Designing a minibinder against an FCD domain-containing protein

A surface that mixes hydrophobic patches with charges of both signs poses a chemical problem: a binder must cover the greasy parts without stranding charged groups away from water or a partner. The target here, an FCD domain-containing protein, presents such a surface to a helical minibinder of 93 residues. All structures and effects on binding come from computation, and none is measured.

Target sequence: MLGLKPIKMLPARERVAAALRKAIISRQITEGEVLTLESTAQELGVSITPVREAFQILERDGLIDLQQNKGATVLGINETTLREHFQIRAALESEACVLCCKNRIDMSRIEQVLTVSKEMIEKQDYENYSKLNQSLHMEIWIAAGNEKLKKMLSELWSGLSMGVKMTEAEYAKKSLKEHEGIVESMKKCDTMEAAMKMHQHIERSLEDVLTEFEK

Starting binder: SMSKKEKVKELLREALEMYRDIYGEDAYDDLIDDIHDVLGIDSDDNSVDLDGLDESELGDVQLVIQQAVFKQPHPKAKELEDLLFKILIEAFK

In silico complex, binder last:
Amino acid sequence: MLGLKPIKMLPARERVAAALRKAIISRQITEGEVLTLESTAQELGVSITPVREAFQILERDGLIDLQQNKGATVLGINETTLREHFQIRAALESEACVLCCKNRIDMSRIEQVLTVSKEMIEKQDYENYSKLNQSLHMEIWIAAGNEKLKKMLSELWSGLSMGVKMTEAEYAKKSLKEHEGIVESMKKCDTMEAAMKMHQHIERSLEDVLTEFEK
Amino acid sequence: SMSKKEKVKELLREALEMYRDIYGEDAYDDLIDDIHDVLGIDSDDNSVDLDGLDESELGDVQLVIQQAVFKQPHPKAKELEDLLFKILIEAFK
Repeated sequence: MLGLKPIKMLPARERVAAALRKAIISRQITEGEVLTLESTAQELGVSITPVREAFQILERDGLIDLQQNKGATVLGINETTLREHFQIRAALESEACVLCCKNRIDMSRIEQVLTVSKEMIEKQDYENYSKLNQSLHMEIWIAAGNEKLKKMLSELWSGLSMGVKMTEAEYAKKSLKEHEGIVESMKKCDTMEAAMKMHQHIERSLEDVLTEFEK
Repeated sequence: SMSKKEKVKELLREALEMYRDIYGEDAYDDLIDDIHDVLGIDSDDNSVDLDGLDESELGDVQLVIQQAVFKQPHPKAKELEDLLFKILIEAFK
């Protein structure tokens, strides 16, 4: 029993692939588990055809390994995929900061999120800090005012990079300090400094994620 | 004056109604499924009972709605984004 729910919409390979991708990334389905066409179709309430097509999509994405006679074996999240995601995030989130500076956006919402994030660290509430970390990045992406950039970042964030939670105190404190530096640079409209600090933040975050992932 | 928890719940009901109005029934059903998943609820109901949730669970609901809105650009989404931000600050202050 994989714990999946029936798809209420019309069966489509993309919807099946999205449901399975979410389950693999959240580790509801773990590395090494074998998915079969019949059981997956039954749990999702769809025919076998869209499941077979979804398996091909997931294999292309590197999330499963299709072996004849063995079904689809879950590969899960790996170091290469994490590095690739964070490299793209670093480039795109840095550009979001550039746009915020060039457009001289209203910093009030970003500053409010930073303030409550600091309060969560002071209370040692690292799980809620993790939620606020997401919100801080999303507010920067929204404020940047480029809808296509926002969409690309949302797809990256909801994908593999969100499957590894960093809730330890030391990681949260480093992240908060880095966010404070980024926000300070943006308040000064120092475009190059804001972009550099965001890029460095994402790169350092990758190293923390890789360290925790290998444990 | 309402308690913080009661204010968050009322704002979340408003956000759910706005989401449904903006994105339609199919998207709303998907959102409810996502909320159920985060809360660990195994239900086919097309609803979520906010009254039974603690403050942390209400924050989880806000985050699920925020992520769903973030992924779907829409001309009317600005008001909902503003409401979700208000809920975020209210829930965590």

Substitutions are always in the binder. Each mutant is built from and compared with the running best, initially the starting design.

What do two tyrosines, P73Y in a loop and E81Y in helix 4, do? Prediction: the modelled interface deteriorates. Tyr73 lies more fully against target Glu147 than proline does, but Tyr81 trades a salt bridge to target Lys150 for a hydrogen bond. Either substitution could be responsible.

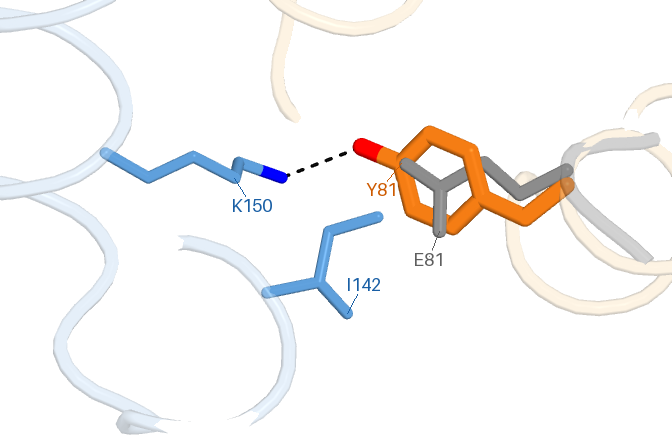
E81Y beside target Ile142 and Lys150, with the old side chain gray, the new one orange and target residues blue. Throughout, dashed lines are the polar contacts of just the one model drawn; the text follows the consensus of the predictions, so the two can differ.

How does L63F in helix 3 fare with F92Y and K93R at the binder's C-terminal end? Prediction: affinity is expected to stay about the same. Position 63 shifts from target Lys131 to Gln134, Tyr92 keeps phenylalanine's contacts with target Asn128 and Leu132, and Arg93, like the lysine, only grazes the surface.

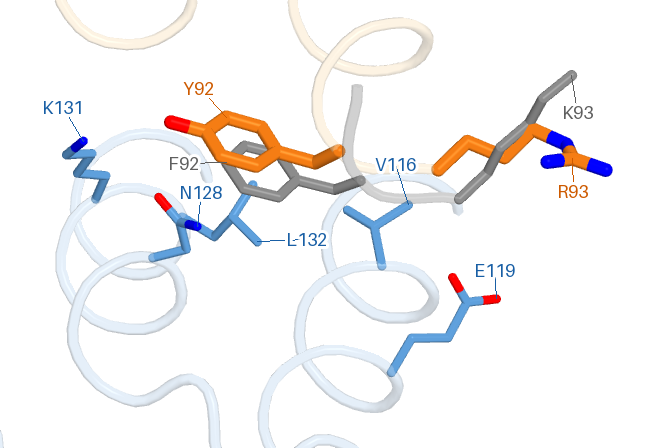
F92Y and K93R with target Val116, Glu119, Asn128, Lys131 and Leu132.

What if two rings become aliphatic, through F70V in helix 3 and F92L in helix 4? Prediction: computed affinity hardly moves. Val70 touches the same target residues as phenylalanine, Met138, Trp141, Ile142, Lys150 and Ser154, while Leu92 adds target Val116. Neither ring appears essential.

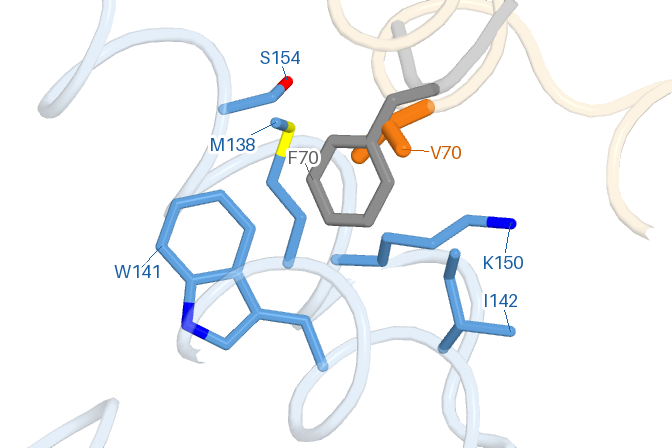
F70V with target Met138, Trp141, Ile142, Lys150 and Ser154.

Do the modest substitutions D30E in helix 2 and E81Q matter? Prediction: the modelled interface holds level. Position 30 loses only faint contacts. Gln81 gives up the salt bridge to target Lys150, which suggests that this charge pair is dispensable and does not by itself explain the double tyrosine result.

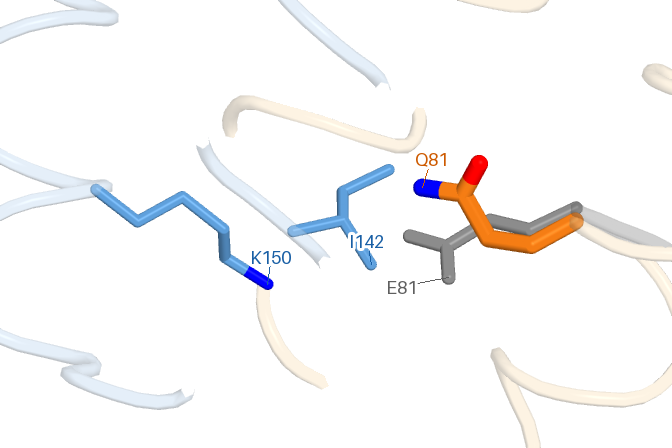
E81Q with target Ile142 and Lys150.

What follows from D29H in helix 2 and S43N in a loop? Prediction: this mutant is expected to bind about as well as the running best. Neither position holds a lasting contact with the target, before or after.

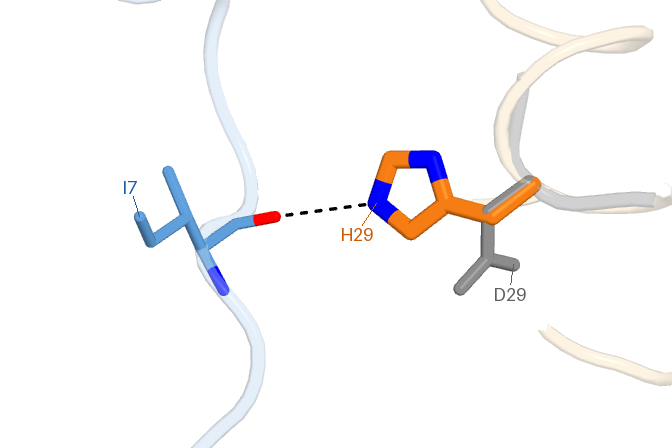
D29H near target Ile7, with the old binder laid onto the new pose.

Suppose helix 4 takes two small polar residues, E81T and F85N? Prediction: the mutant is expected to be a far weaker binder. It can no longer be placed reliably on the target. Binder Phe85 normally covers target Arg109, Gln112, Val113 and Glu139, and losing that cover is a plausible cause, although Glu81's salt bridge goes too.

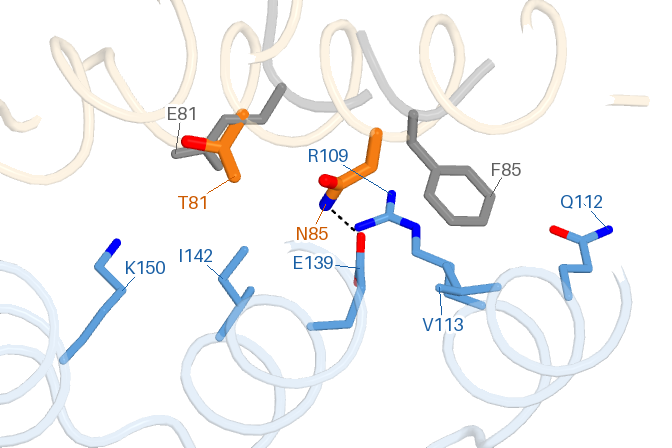
F85N and E81T with target Arg109, Gln112, Val113, Glu139, Ile142 and Lys150.

What happens when D29W, F70N and E81R arrive together? Prediction: computed affinity increases greatly, and this becomes the running best. Asn70 keeps only target Lys150 from phenylalanine's broad patch, while neighbouring binder Lys71 now meets target Ser154 and Glu155 and hydrogen bonds to Ser158. Arg81 rests on target Ile142, despite facing a like charge in its former partner Lys150, and Trp29 finds no steady partner. A small polar residue at 70 may let helix 3 settle differently, but no substitution can be credited alone.

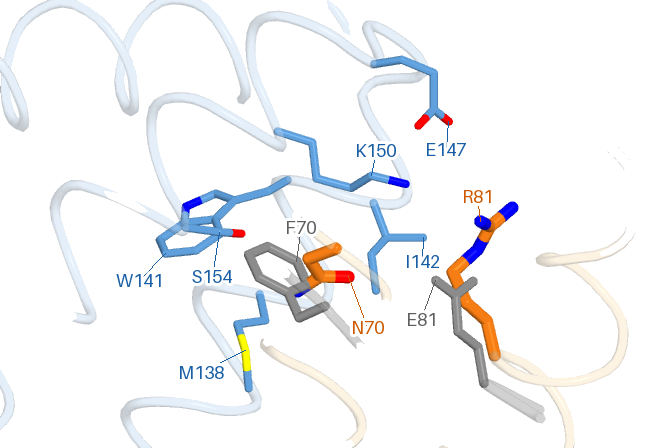
F70N and E81R with target Met138, Trp141, Ile142, Glu147, Lys150 and Ser154.

How does the design respond to D37W, K71E and F85Q, spread over three helices? Prediction: the modelled interface deteriorates severely, leaving no trustworthy bound arrangement. Binder Asp37 only brushes target Lys22, so likelier causes are the lost ring at 85 and the charge reversal at 71, which would put an acid beside target Glu155.

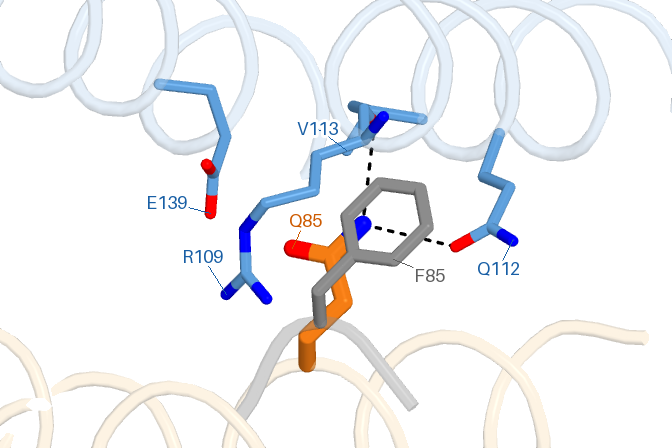
F85Q with target Arg109, Gln112, Val113 and Glu139.

What about adding aromatics, with D26F in helix 2 and N70W? Prediction: a much weaker binder is expected. Phe26 reaches target Met9, and Trp70 regains the whole patch that Phe70 occupied. However, binder Lys71 slips off target Ser154 and Glu155, and binder Arg81 leaves target Ile142. Bulk at 70 may cost its neighbours more than it gains.

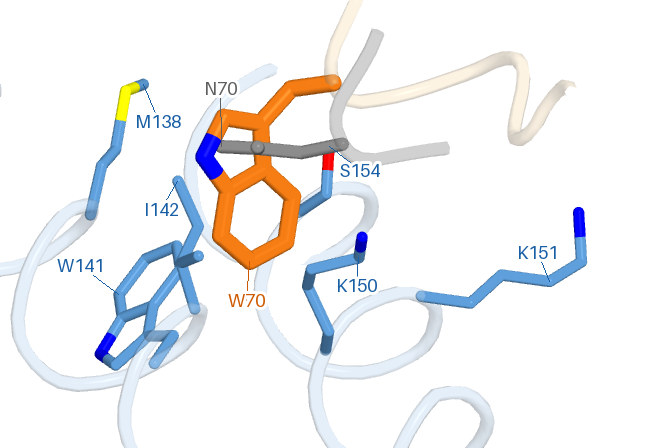
N70W with target Met138, Trp141, Ile142, Lys150, Lys151 and Ser154.

Where do P73I and F92M lead? Prediction: the modelled interface improves, and both are carried forward. Proline merely skims target Glu147, whereas Ile73 lies against Glu147, Lys148 and Lys151, whose side chains offer hydrocarbon as well as charge. Met92 keeps target Asn128 and Leu132 and adds Val116 and Met120, perhaps because a flexible chain follows this surface better than a ring. Binder Asn70 and Gln72 also gain backbone hydrogen bonds.

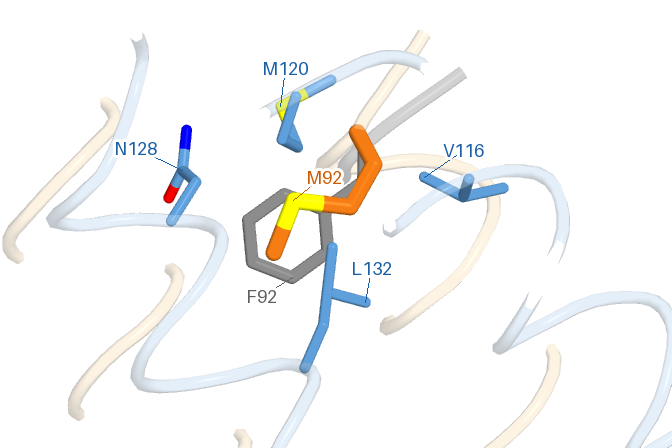
F92M with target Val116, Met120, Asn128 and Leu132.

Does G59A in helix 3, paired with M92L, shift the balance? Prediction: expected affinity is essentially unchanged, so methionine stays. Ala59, like glycine, scarcely reaches target Lys131. Leu92 loses target Val116 and Met120, but new polar links, binder Ser56 to target Asn128 and binder Arg81 to target Glu147, may compensate.

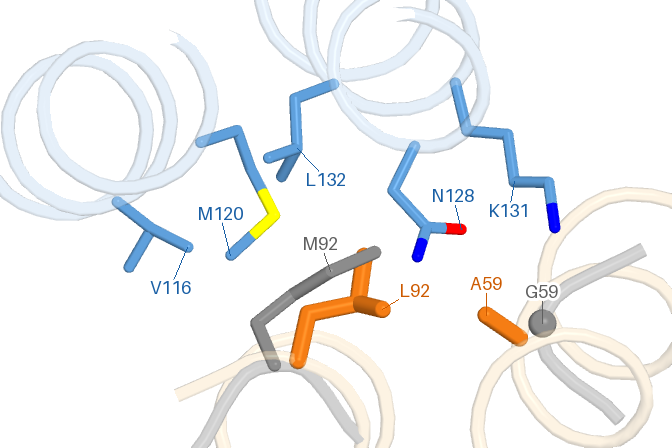
M92L and G59A with target Val116, Met120, Asn128, Lys131 and Leu132.

What if helix 2 receives W29D, restoring the original residue, and D33S? Prediction: the mutant is expected to be a stronger binder and becomes the running best. Both positions go from idle to engaged. Asp29 forms a salt bridge with target Arg13 and touches Leu10 and Pro11, while Ser33 hydrogen bonds to target Glu14. Binder Asp26 also pairs with target Arg13. Asp29 lacks these contacts in the starting design, so removing the charge at 33 may help the helix approach.

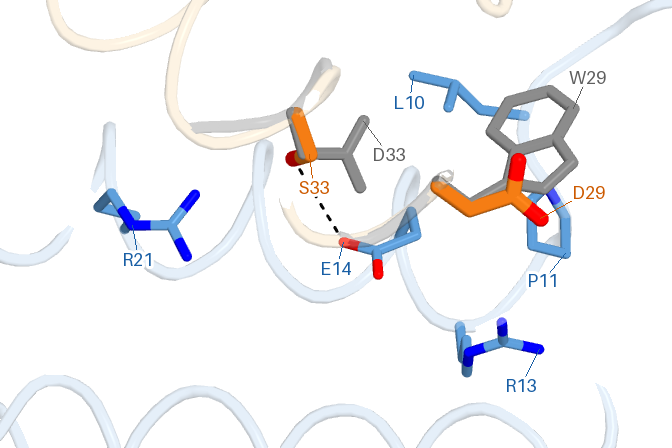
W29D and D33S with target Leu10, Pro11, Arg13, Glu14 and Arg21, the old binder laid onto the new pose.

How do N46F in a loop and D60G in helix 3 play out? Prediction: computed affinity decreases. Phe46 loses asparagine's contact with target Met9. Gly60 cannot keep the salt bridge to target Lys131, which also loses a backbone hydrogen bond with binder Ser56. Either site could account for the decline.

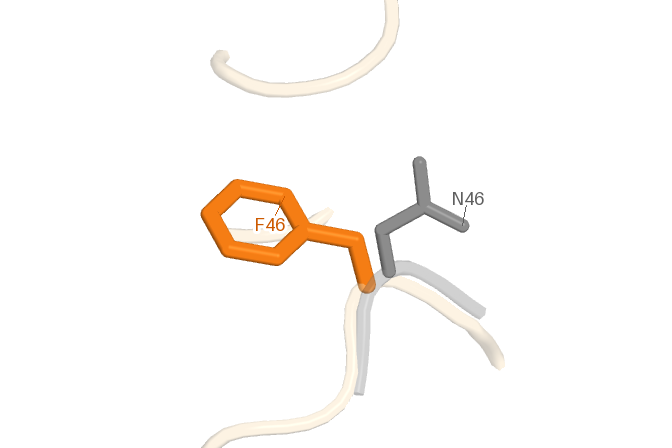
N46F, with the old binder laid onto the new pose and no target residue near enough to draw.

What is the effect of combining D30E with F85H? Prediction: the modelled interface deteriorates. Glu30 preserves aspartate's salt bridge to target Arg60. His85 stays against target Arg109 and hydrogen bonds to Gln112 and Glu139, but loses Val113. Those bonds seem a poor exchange for hydrophobic cover.

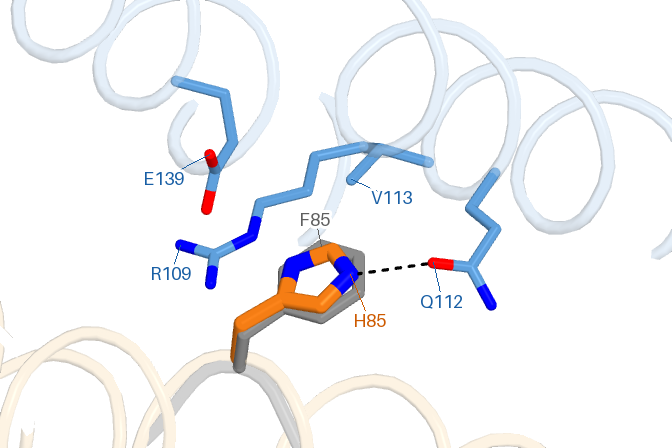
F85H with target Arg109, Gln112, Val113 and Glu139.

What comes of removing two acids, by D45A in a loop and E79K in helix 4? Prediction: modelled affinity remains comparable, and neither is kept. Position 45 stays at the fringe of target Lys8 and Leu10, and position 79 has no stable partner with either charge.

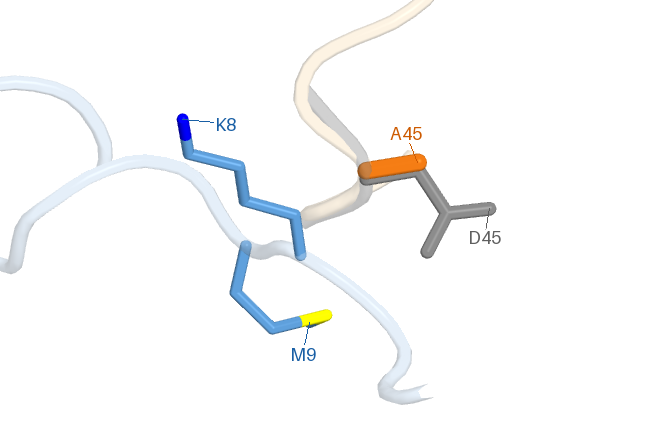
D45A with target Lys8 and Met9.

How does a mutant with D60E, R81I and F85D compare? Prediction: expected affinity decreases sharply, and no dependable complex emerges. Asp85 would replace the ring with a negative charge beside target Glu139, a likely penalty. The contacts of position 60 with target Lys131 and position 81 with target Ile142 may suffer too.

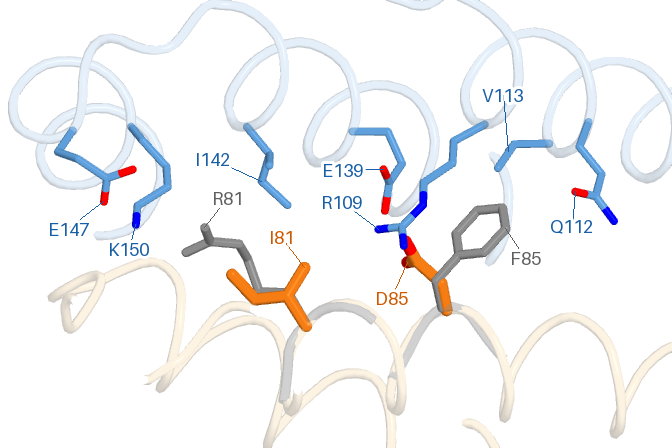
F85D and R81I, laid onto the earlier design's pose, with target Arg109, Gln112, Val113, Glu139, Ile142, Glu147 and Lys150.

What do D82W and I89P do in helix 4? Prediction: binding is expected to be far weaker, and the binder's placement becomes uncertain. Tryptophan cannot reproduce Asp82's salt bridge to target Arg109. Proline replaces an isoleucine that touches target Gln112 and, lacking a backbone amide hydrogen, may distort the helix.

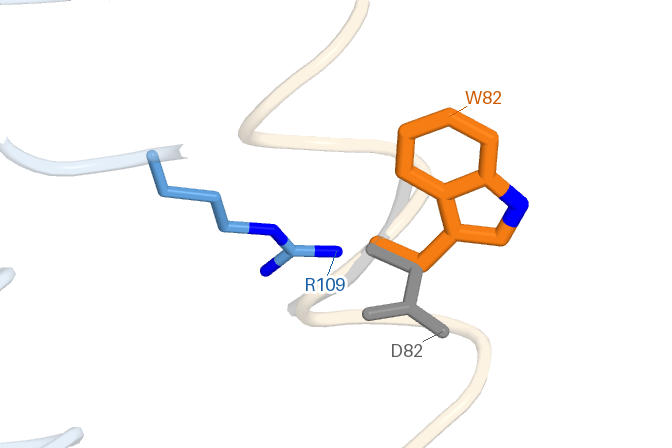
D82W, laid onto the earlier design's pose, with target Arg109.

The best design overall is the mutant that introduces W29D and D33S. It differs from the start by D33S, F70N, P73I, E81R and F92M, and is predicted to bind far more strongly, with a confidently modelled interface.

Final binder: SMSKKEKVKELLREALEMYRDIYGEDAYDDLISDIHDVLGIDSDDNSVDLDGLDESELGDVQLVIQQAVNKQIHPKAKELRDLLFKILIEAMK

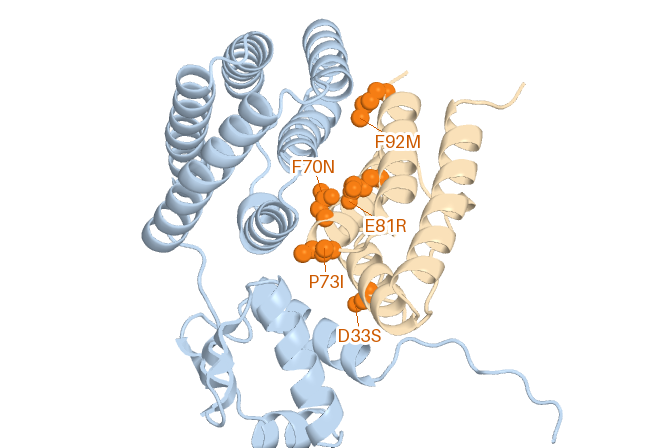
The final complex, with the target pale blue, the binder pale orange and side chains that differ from the start as orange spheres.

On binder helix 4, the predictions favor Phe85 over the patch around target Val113. Every mutant with a polar or charged replacement fares worse, although each carries other substitutions too. They also favor keeping Asp82 opposite target Arg109, Arg81 against target Ile142 and the helix free of proline, with methionine or leucine at 92 against target Leu132.

Along helix 3 and the following loop, the favored combination is Asp60 for target Lys131, a small polar Asn70 rather than a bulky aromatic, a positive Lys71 near target Glu155, and an aliphatic Ile73. On helix 2, it is acids at 26 and 29 for target Arg13, with a neutral hydrogen bonder at 33 beside target Glu14. Avoid enlarging one side chain's footprint at the expense of its neighbours' contacts.